# A nanobody against Bacteroidota acylphosphatase

The nanobody covers a surface of Bacteroidota acylphosphatase formed by two helices and their adjoining loops, where charged and nonpolar side chains lie close together. All structures and effects described here come from a structural model, so they are plausible predictions that no experiment has checked.

Target sequence: MPTIHLVIKGKVQGVFFRATAKDVAKALDLKGWVKNTPEGDVEVLATGDEDAIRQFIEWSKRGPDKALVSSVAVTSLNEKPFNDFRIIRG

Starting nanobody: QVQLVESGGGVVQPGRSLRLSCAASGFTSEVLSMGWYRQAPGKQRELVARIRIRIGRTNYADSVKGRFTISRDNSKNTMYLQMNSLKPEDTAVYYCAAFTLLPGGGIIAHWGQGTQVTVSS

This is the structural model for those sequences.
Amino acid sequence: MPTIHLVIKGKVQGVFFRATAKDVAKALDLKGWVKNTPEGDVEVLATGDEDAIRQFIEWSKRGPDKALVSSVAVTSLNEKPFNDFRIIRG
Amino acid sequence: QVQLVESGGGVVQPGRSLRLSCAASGFTSEVLSMGWYRQAPGKQRELVARIRIRIGRTNYADSVKGRFTISRDNSKNTMYLQMNSLKPEDTAVYYCAAFTLLPGGGIIAHWGQGTQVTVSS
Repeated sequence: MPTIHLVIKGKVQGVFFRATAKDVAKALDLKGWVKNTPEGDVEVLATGDEDAIRQFIEWSKRGPDKALVSSVAVTSLNEKPFNDFRIIRG
Repeated sequence: QVQLVESGGGVVQPGRSLRLSCAASGFTSEVLSMGWYRQAPGKQRELVARIRIRIGRTNYADSVKGRFTISRDNSKNTMYLQMNSLKPEDTAVYYCAAFTLLPGGGIIAHWGQGTQVTVSS
């Protein structure tokens, strides 16, 4: 199963991005994590089928209502298995 | 108005089969996935099976893999759960769920009222 790394830039912290990303990821059977970065971005690592990943990337370009996404950088990685999708804090 | 109506629950002996149905209507937003969840007395609601609407891919809880099959009839907008080789630990209220992507980027879960499945001798 493919694994991708996303860096989501814009007005994306403090707007429920991580919580909403978790809900979307779970609905798509994606595993991995989401976190805020010190640079003000949202970072995602996700493993799942290609269709789930494509839908998640499309969603992340818009994000939740209060987000203003300016870019989504996507990097393909070697497969990394995960058991769930979780928010990483700190 | 989204409506999910489950049917097909009942009382059966161990080793028997049941087929649950979930009739769905009223979607106005993209449906990412639908699924069956269950809640046994004293336990939290847990995923049993999910189907991804766009591609039909399925996912199962380990406890039911090989025994349960989720499927969908697109022409009737109905989702099914075929439950074979039922065990007493499968006893629970089974809920149909649908997860829709709102235009504002959030997710909303729609739930049915549930149907009781009891497996006992």

Numbering is sequential along each chain, without an antibody scheme. Each design makes one replacement in the baseline, the best sequence so far. The first baseline is the starting nanobody, which the model cannot place on the target with confidence.

## CDR3 and CDR2 at the target's loops

Replacing Gly106 with Tyr in CDR3 is expected to enhance affinity greatly. The complex now has a well-defined arrangement, in which the tyrosine rests against target Pro64 and hydrogen-bonds to target Asp65. Aromatic rings pair well with proline, and tyrosine's mix of flat surface and polarity probably suits this loop. Tyr106 enters the baseline.

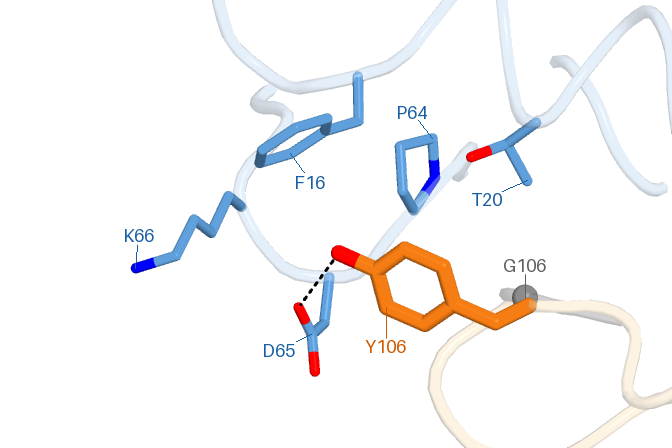
Gly106 to Tyr near target Pro64 and Asp65, with the old residue gray, the new one orange and target residues blue. Throughout, dashed lines are the polar contacts of just the one model drawn; only those that persist from model to model count as bonds in the text.

In CDR2, Arg57 to Gln is expected to reduce affinity sharply. The arginine lies against target Asp49 and forms a salt bridge with it, whereas the glutamine design cannot be placed reliably. Lost charge may contribute, but this result alone does not show that the bridge is required. Arg57 stays.

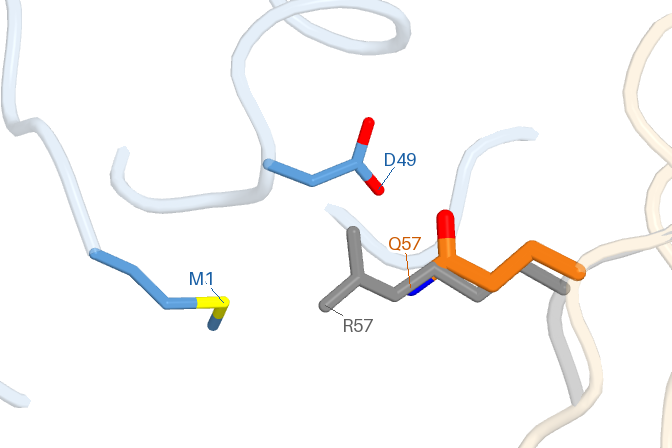
Arg57 to Gln beside target Met1 and Asp49.

A large drop in affinity is predicted for Tyr106 to Arg. The tyrosine's contacts with target Pro64 and Asp65 give way to an uncertain complex. Arginine could in principle pair with the aspartate, so the result suggests that the ring's fit against proline matters more than a complementary charge. The baseline keeps Tyr106.

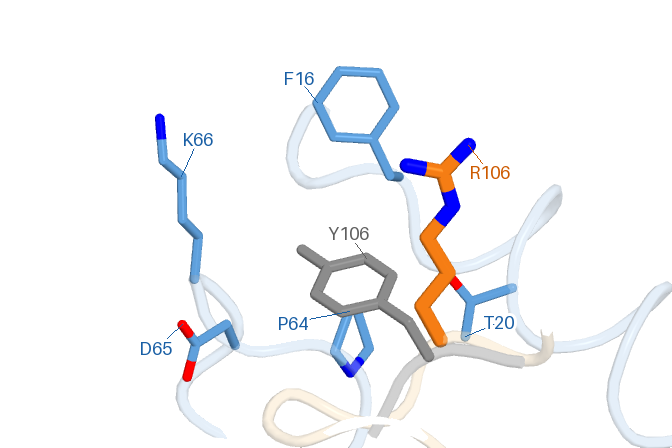
Tyr106 to Arg near target Pro64, Asp65 and Lys66.

## Around the target's first helix

Asn59 to Arg in CDR2 is expected to leave affinity about the same. Asparagine touches target Asp29 and hydrogen-bonds to it. Arginine makes a salt bridge there instead, but also brings its positive charge close to target Lys31. Attraction and repulsion may cancel, and Asn59 is retained.

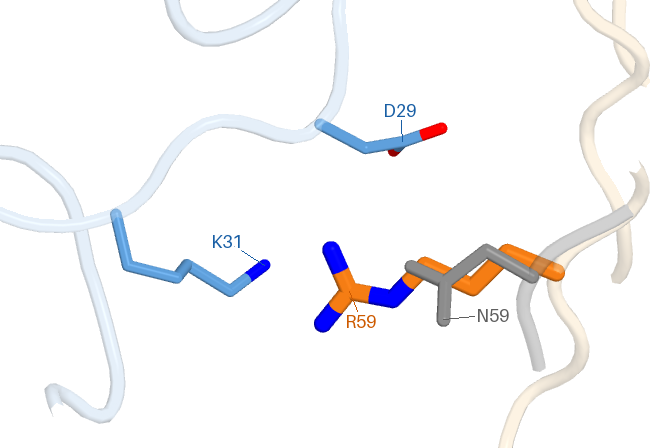
Asn59 to Arg with target Asp29 and Lys31.

Changing Phe99 to Tyr in CDR3 is expected to reduce affinity. Both rings sit against target Ala27, so the contacts do not explain the difference. One possibility is that the added hydroxyl loses access to water without gaining a polar partner. Phe99 remains.

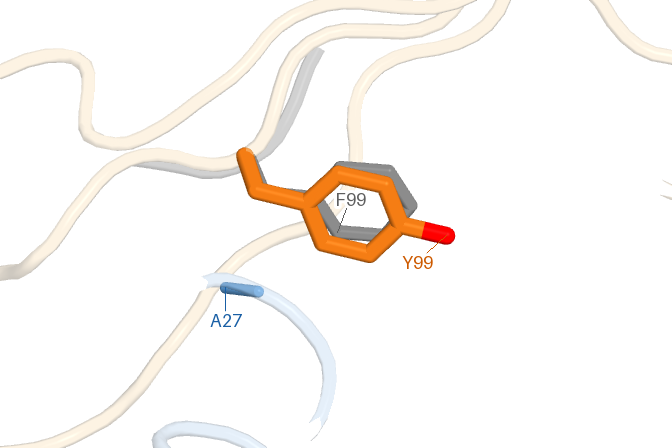
Phe99 to Tyr beside target Ala27.

Predicted affinity is enhanced by Ile107 to Val, also in CDR3. Valine meets the same target residues as isoleucine, Asp23 and Val24, with one carbon fewer. The smaller branched side chain may settle more easily against the helix, although the unchanged contacts leave the cause open. Val107 joins Tyr106 in the baseline.

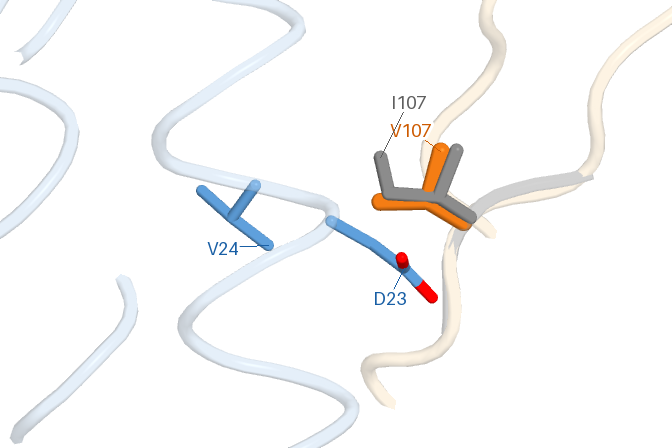
Ile107 to Val beside target Asp23 and Val24.

## Along the target's second helix

Arg57 to Gly is expected to make little difference to affinity. Glycine gives up the salt bridge to target Asp49 and has no lasting target contact. Elsewhere, binder Glu30 gains a hydrogen bond to target Gln55, and binder Ile55 meets target Ala52. Binder Arg52 trades a hydrogen bond to the backbone of target Leu28 for a salt bridge with target Asp29.

These adjustments may offset the loss. Since glycine and glutamine both lack the charge, charge alone cannot explain their different outcomes; perhaps glycine's flexibility permits a rearrangement that glutamine does not. The baseline retains Arg57.

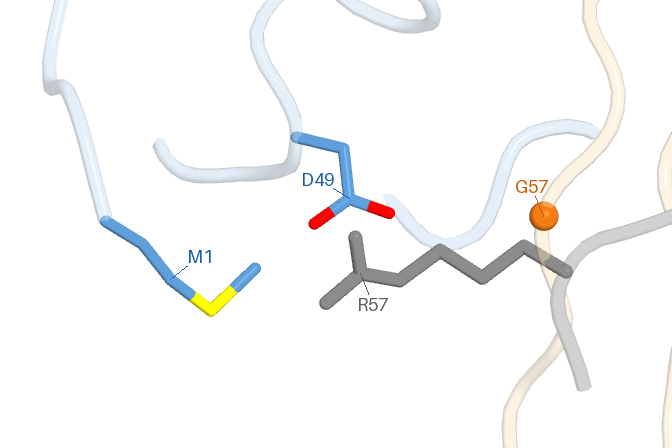
Arg57 to Gly near target Met1 and Asp49.

With Leu101 to Tyr in CDR3, affinity is expected to fall steeply. Leucine only grazes target Trp59, yet with tyrosine the model finds no dependable arrangement for the complex. A light contact need not mean spare room, and the longer, rigid side chain may crowd this spot. Leu101 stays.

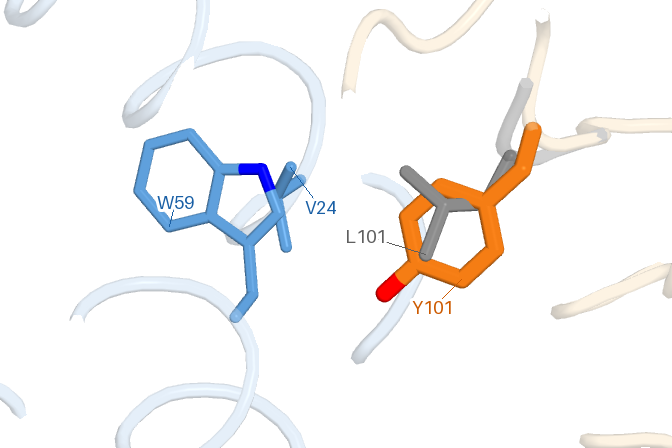
Leu101 to Tyr with target Val24 and Trp59.

Reversing a CDR2 charge, Arg54 to Glu, is expected to reduce affinity greatly. Arginine lies along target Gln55, hydrogen-bonds to it and forms a salt bridge with target Glu58. Glutamate holds no stable target contact, plausibly because this acidic stretch repels it. The replacement is dropped.

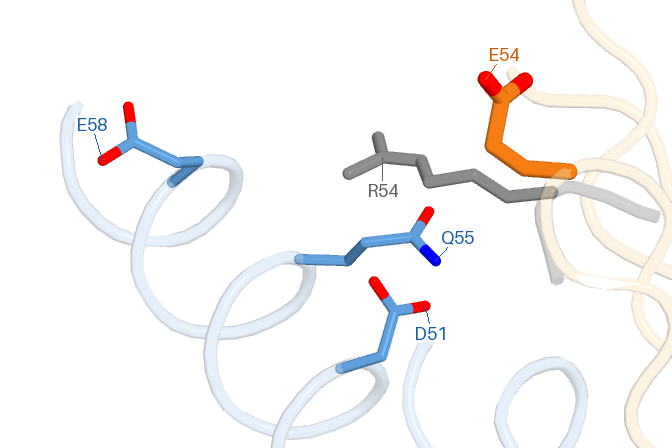
Binder Arg54 to Glu near target Asp51, Gln55 and Glu58.

Binder Arg54 to Val also brings a large predicted reduction in affinity. The interactions with target Gln55 and Glu58 disappear, and valine makes no persistent contact in their place. Because valine is uncharged, avoiding repulsion seems insufficient: the position probably needs reach and a polar tip. Arg54 is kept.

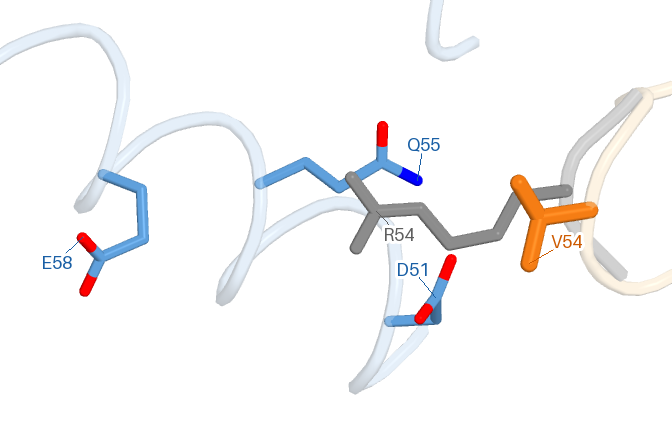
Binder Arg54 to Val near target Asp51, Gln55 and Glu58.

Next door in CDR2, Ile55 to Ser is expected to enhance affinity strongly. Both side chains touch target Asp51, but a small polar group is likely a better neighbor for a carboxylate than a bulky hydrocarbon is.

Other contacts shift too. Binder Glu30 gains a hydrogen bond to target Gln55. Binder Arg52 forms a salt bridge with target Asp29, releasing its hydrogen bond to the target's Leu28 backbone and its contact with Ala52. Similar shifts accompany Arg57 to Gly without a net benefit, so their share of the gain is uncertain. Ser55 is carried into the baseline.

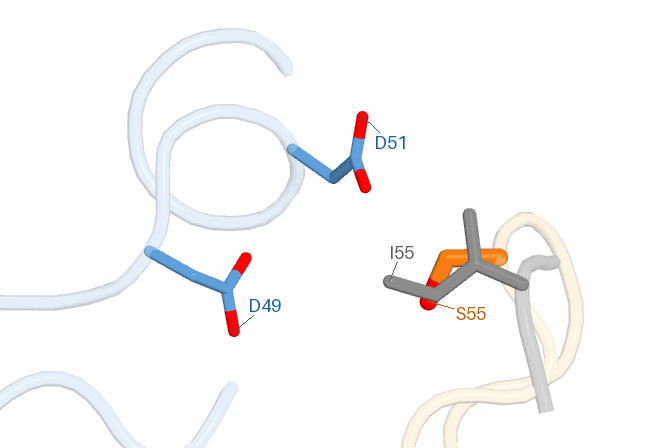
Ile55 to Ser beside target Asp49 and Asp51.

## Contacts with the target's backbone

Gly104 to Val in CDR3 is expected to reduce affinity. The backbone-to-backbone hydrogen bond with target Asp65 survives, and valine adds packing against that residue, so no lost contact accounts for the decline. A branched side chain may strain a loop shape that glycine adopts easily. Gly104 stays.

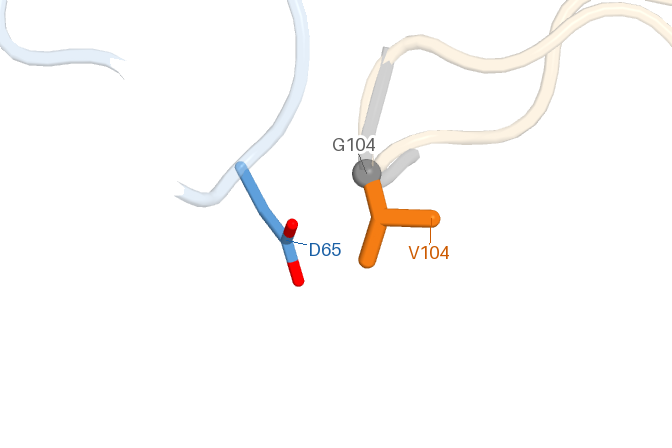
Gly104 to Val beside target Asp65.

Affinity is expected to drop substantially with Arg50 to Tyr in CDR2. Arginine both hydrogen-bonds to the backbone of target Lys26 and forms a salt bridge with target Asp29. Tyrosine engages only Asp29, through packing and a hydrogen bond. That aspartate also loses its salt bridge to binder Arg52 and its packing with binder Asn59, which suggests that Arg50 supports a wider polar network. The baseline is unchanged.

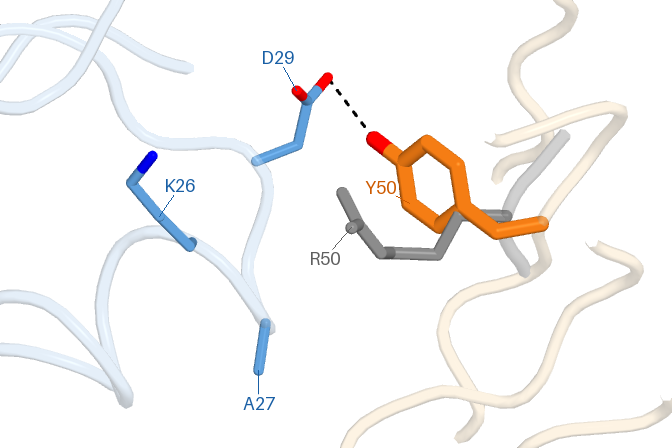
Arg50 to Tyr with target Lys26, Ala27 and Asp29.

## The second helix and the loop beyond it

On the baseline that now carries Ser55, Arg54 to Glu is again expected to reduce affinity greatly. The glutamate keeps arginine's contact with target Gln55, adds a hydrogen bond to it and forms a salt bridge with the target's own Arg54. However, the bridge to target Glu58 is gone, as is the hydrogen bond from binder Glu30 to target Gln55. The new pairings apparently do not repay those losses, and the binder keeps its arginine.

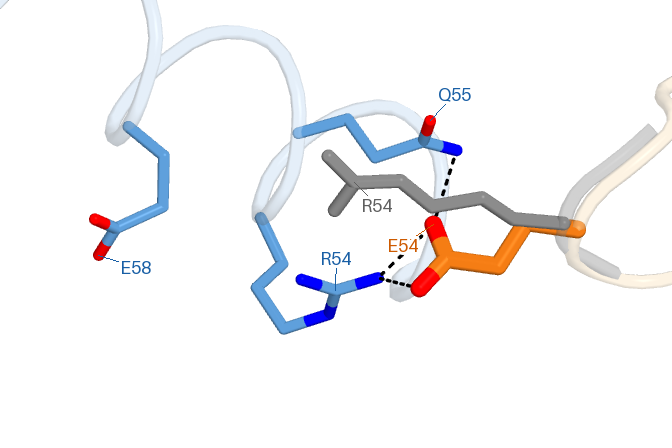
Binder Arg54 to Glu with target Arg54, Gln55 and Glu58.

Binder Arg54 to Gln is predicted to reduce affinity, though less severely. Glutamine still rests on target Gln55 and hydrogen-bonds to both it and target Arg54. The bridge to target Glu58 and binder Glu30's bond to Gln55 are again lost. A neutral polar side chain seems to fill only part of arginine's role, so it is not adopted.

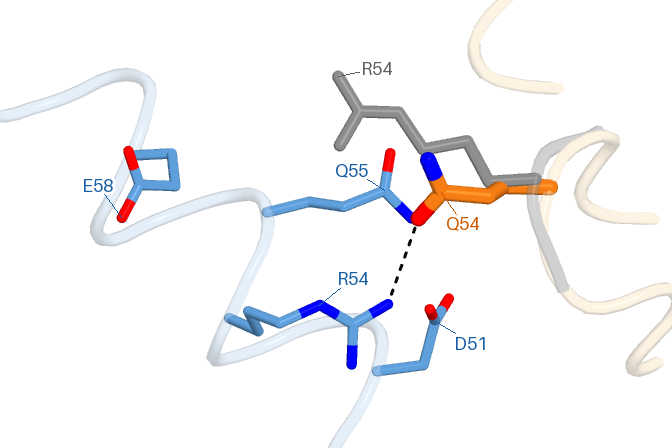
Binder Arg54 to Gln with target Asp51, Arg54, Gln55 and Glu58.

In CDR3, Tyr106 to Pro is expected to reduce affinity sharply. Proline maintains neither the packing with target Pro64 nor the hydrogen bond to target Asp65. The backbone of binder Gly105 also loses its hydrogen bond to target Trp59, while binder Leu32 gains a contact with target Val24. Besides removing the aromatic ring, proline probably distorts the neighboring backbone. Tyr106 remains.

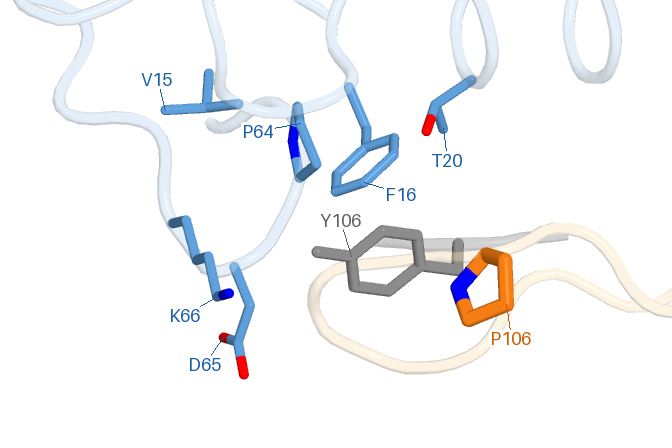
Tyr106 to Pro near target Phe16, Pro64 and Asp65.

## The whole interface

The best design combines Ile55 to Ser, Gly106 to Tyr and Ile107 to Val. Its interface is modelled with confidence, and its predicted affinity is far above that of the starting nanobody.

Final sequence: QVQLVESGGGVVQPGRSLRLSCAASGFTSEVLSMGWYRQAPGKQRELVARIRIRSGRTNYADSVKGRFTISRDNSKNTMYLQMNSLKPEDTAVYYCAAFTLLPGGYVIAHWGQGTQVTVSS

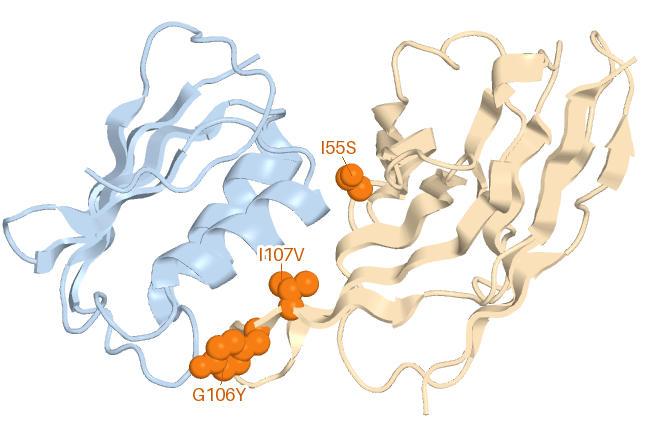
The whole final complex, with the target pale blue, the binder pale orange and the side chains that differ from the start as orange spheres.

The predictions favor a positively charged, polar CDR2 facing the target's acidic residues. Binder Arg50 pairs with target Asp29, Arg52 with target Asp29 and Asp49, and Arg54 with target Glu58. Small, polar Ser55 suits target Asp51. More charge is not automatically better: arginine at binder position 59 brings no clear gain, and Arg57, which pairs with target Asp49 and Asp51 in the final complex, can give way to glycine, though not glutamine, in earlier baselines.

In CDR3, they favor closely fitted nonpolar and aromatic side chains: Phe99 on target Ala27, Leu101 on target Trp59, Val107 on target Asp23 and Val24, and Tyr106 on target Pro64 with a hydrogen bond to Asp65. Binder Gly104 and Gly105 supply backbone hydrogen bonds. CDR1 adds support, with Glu30 reaching target Gln55, and Leu32 and Ser33 meeting target Ala27.

The predictions argue against giving up the binder's arginines at 50 and 54, placing tyrosine at 99 or 101, putting valine at 104, or exchanging the ring at 106 for arginine or proline.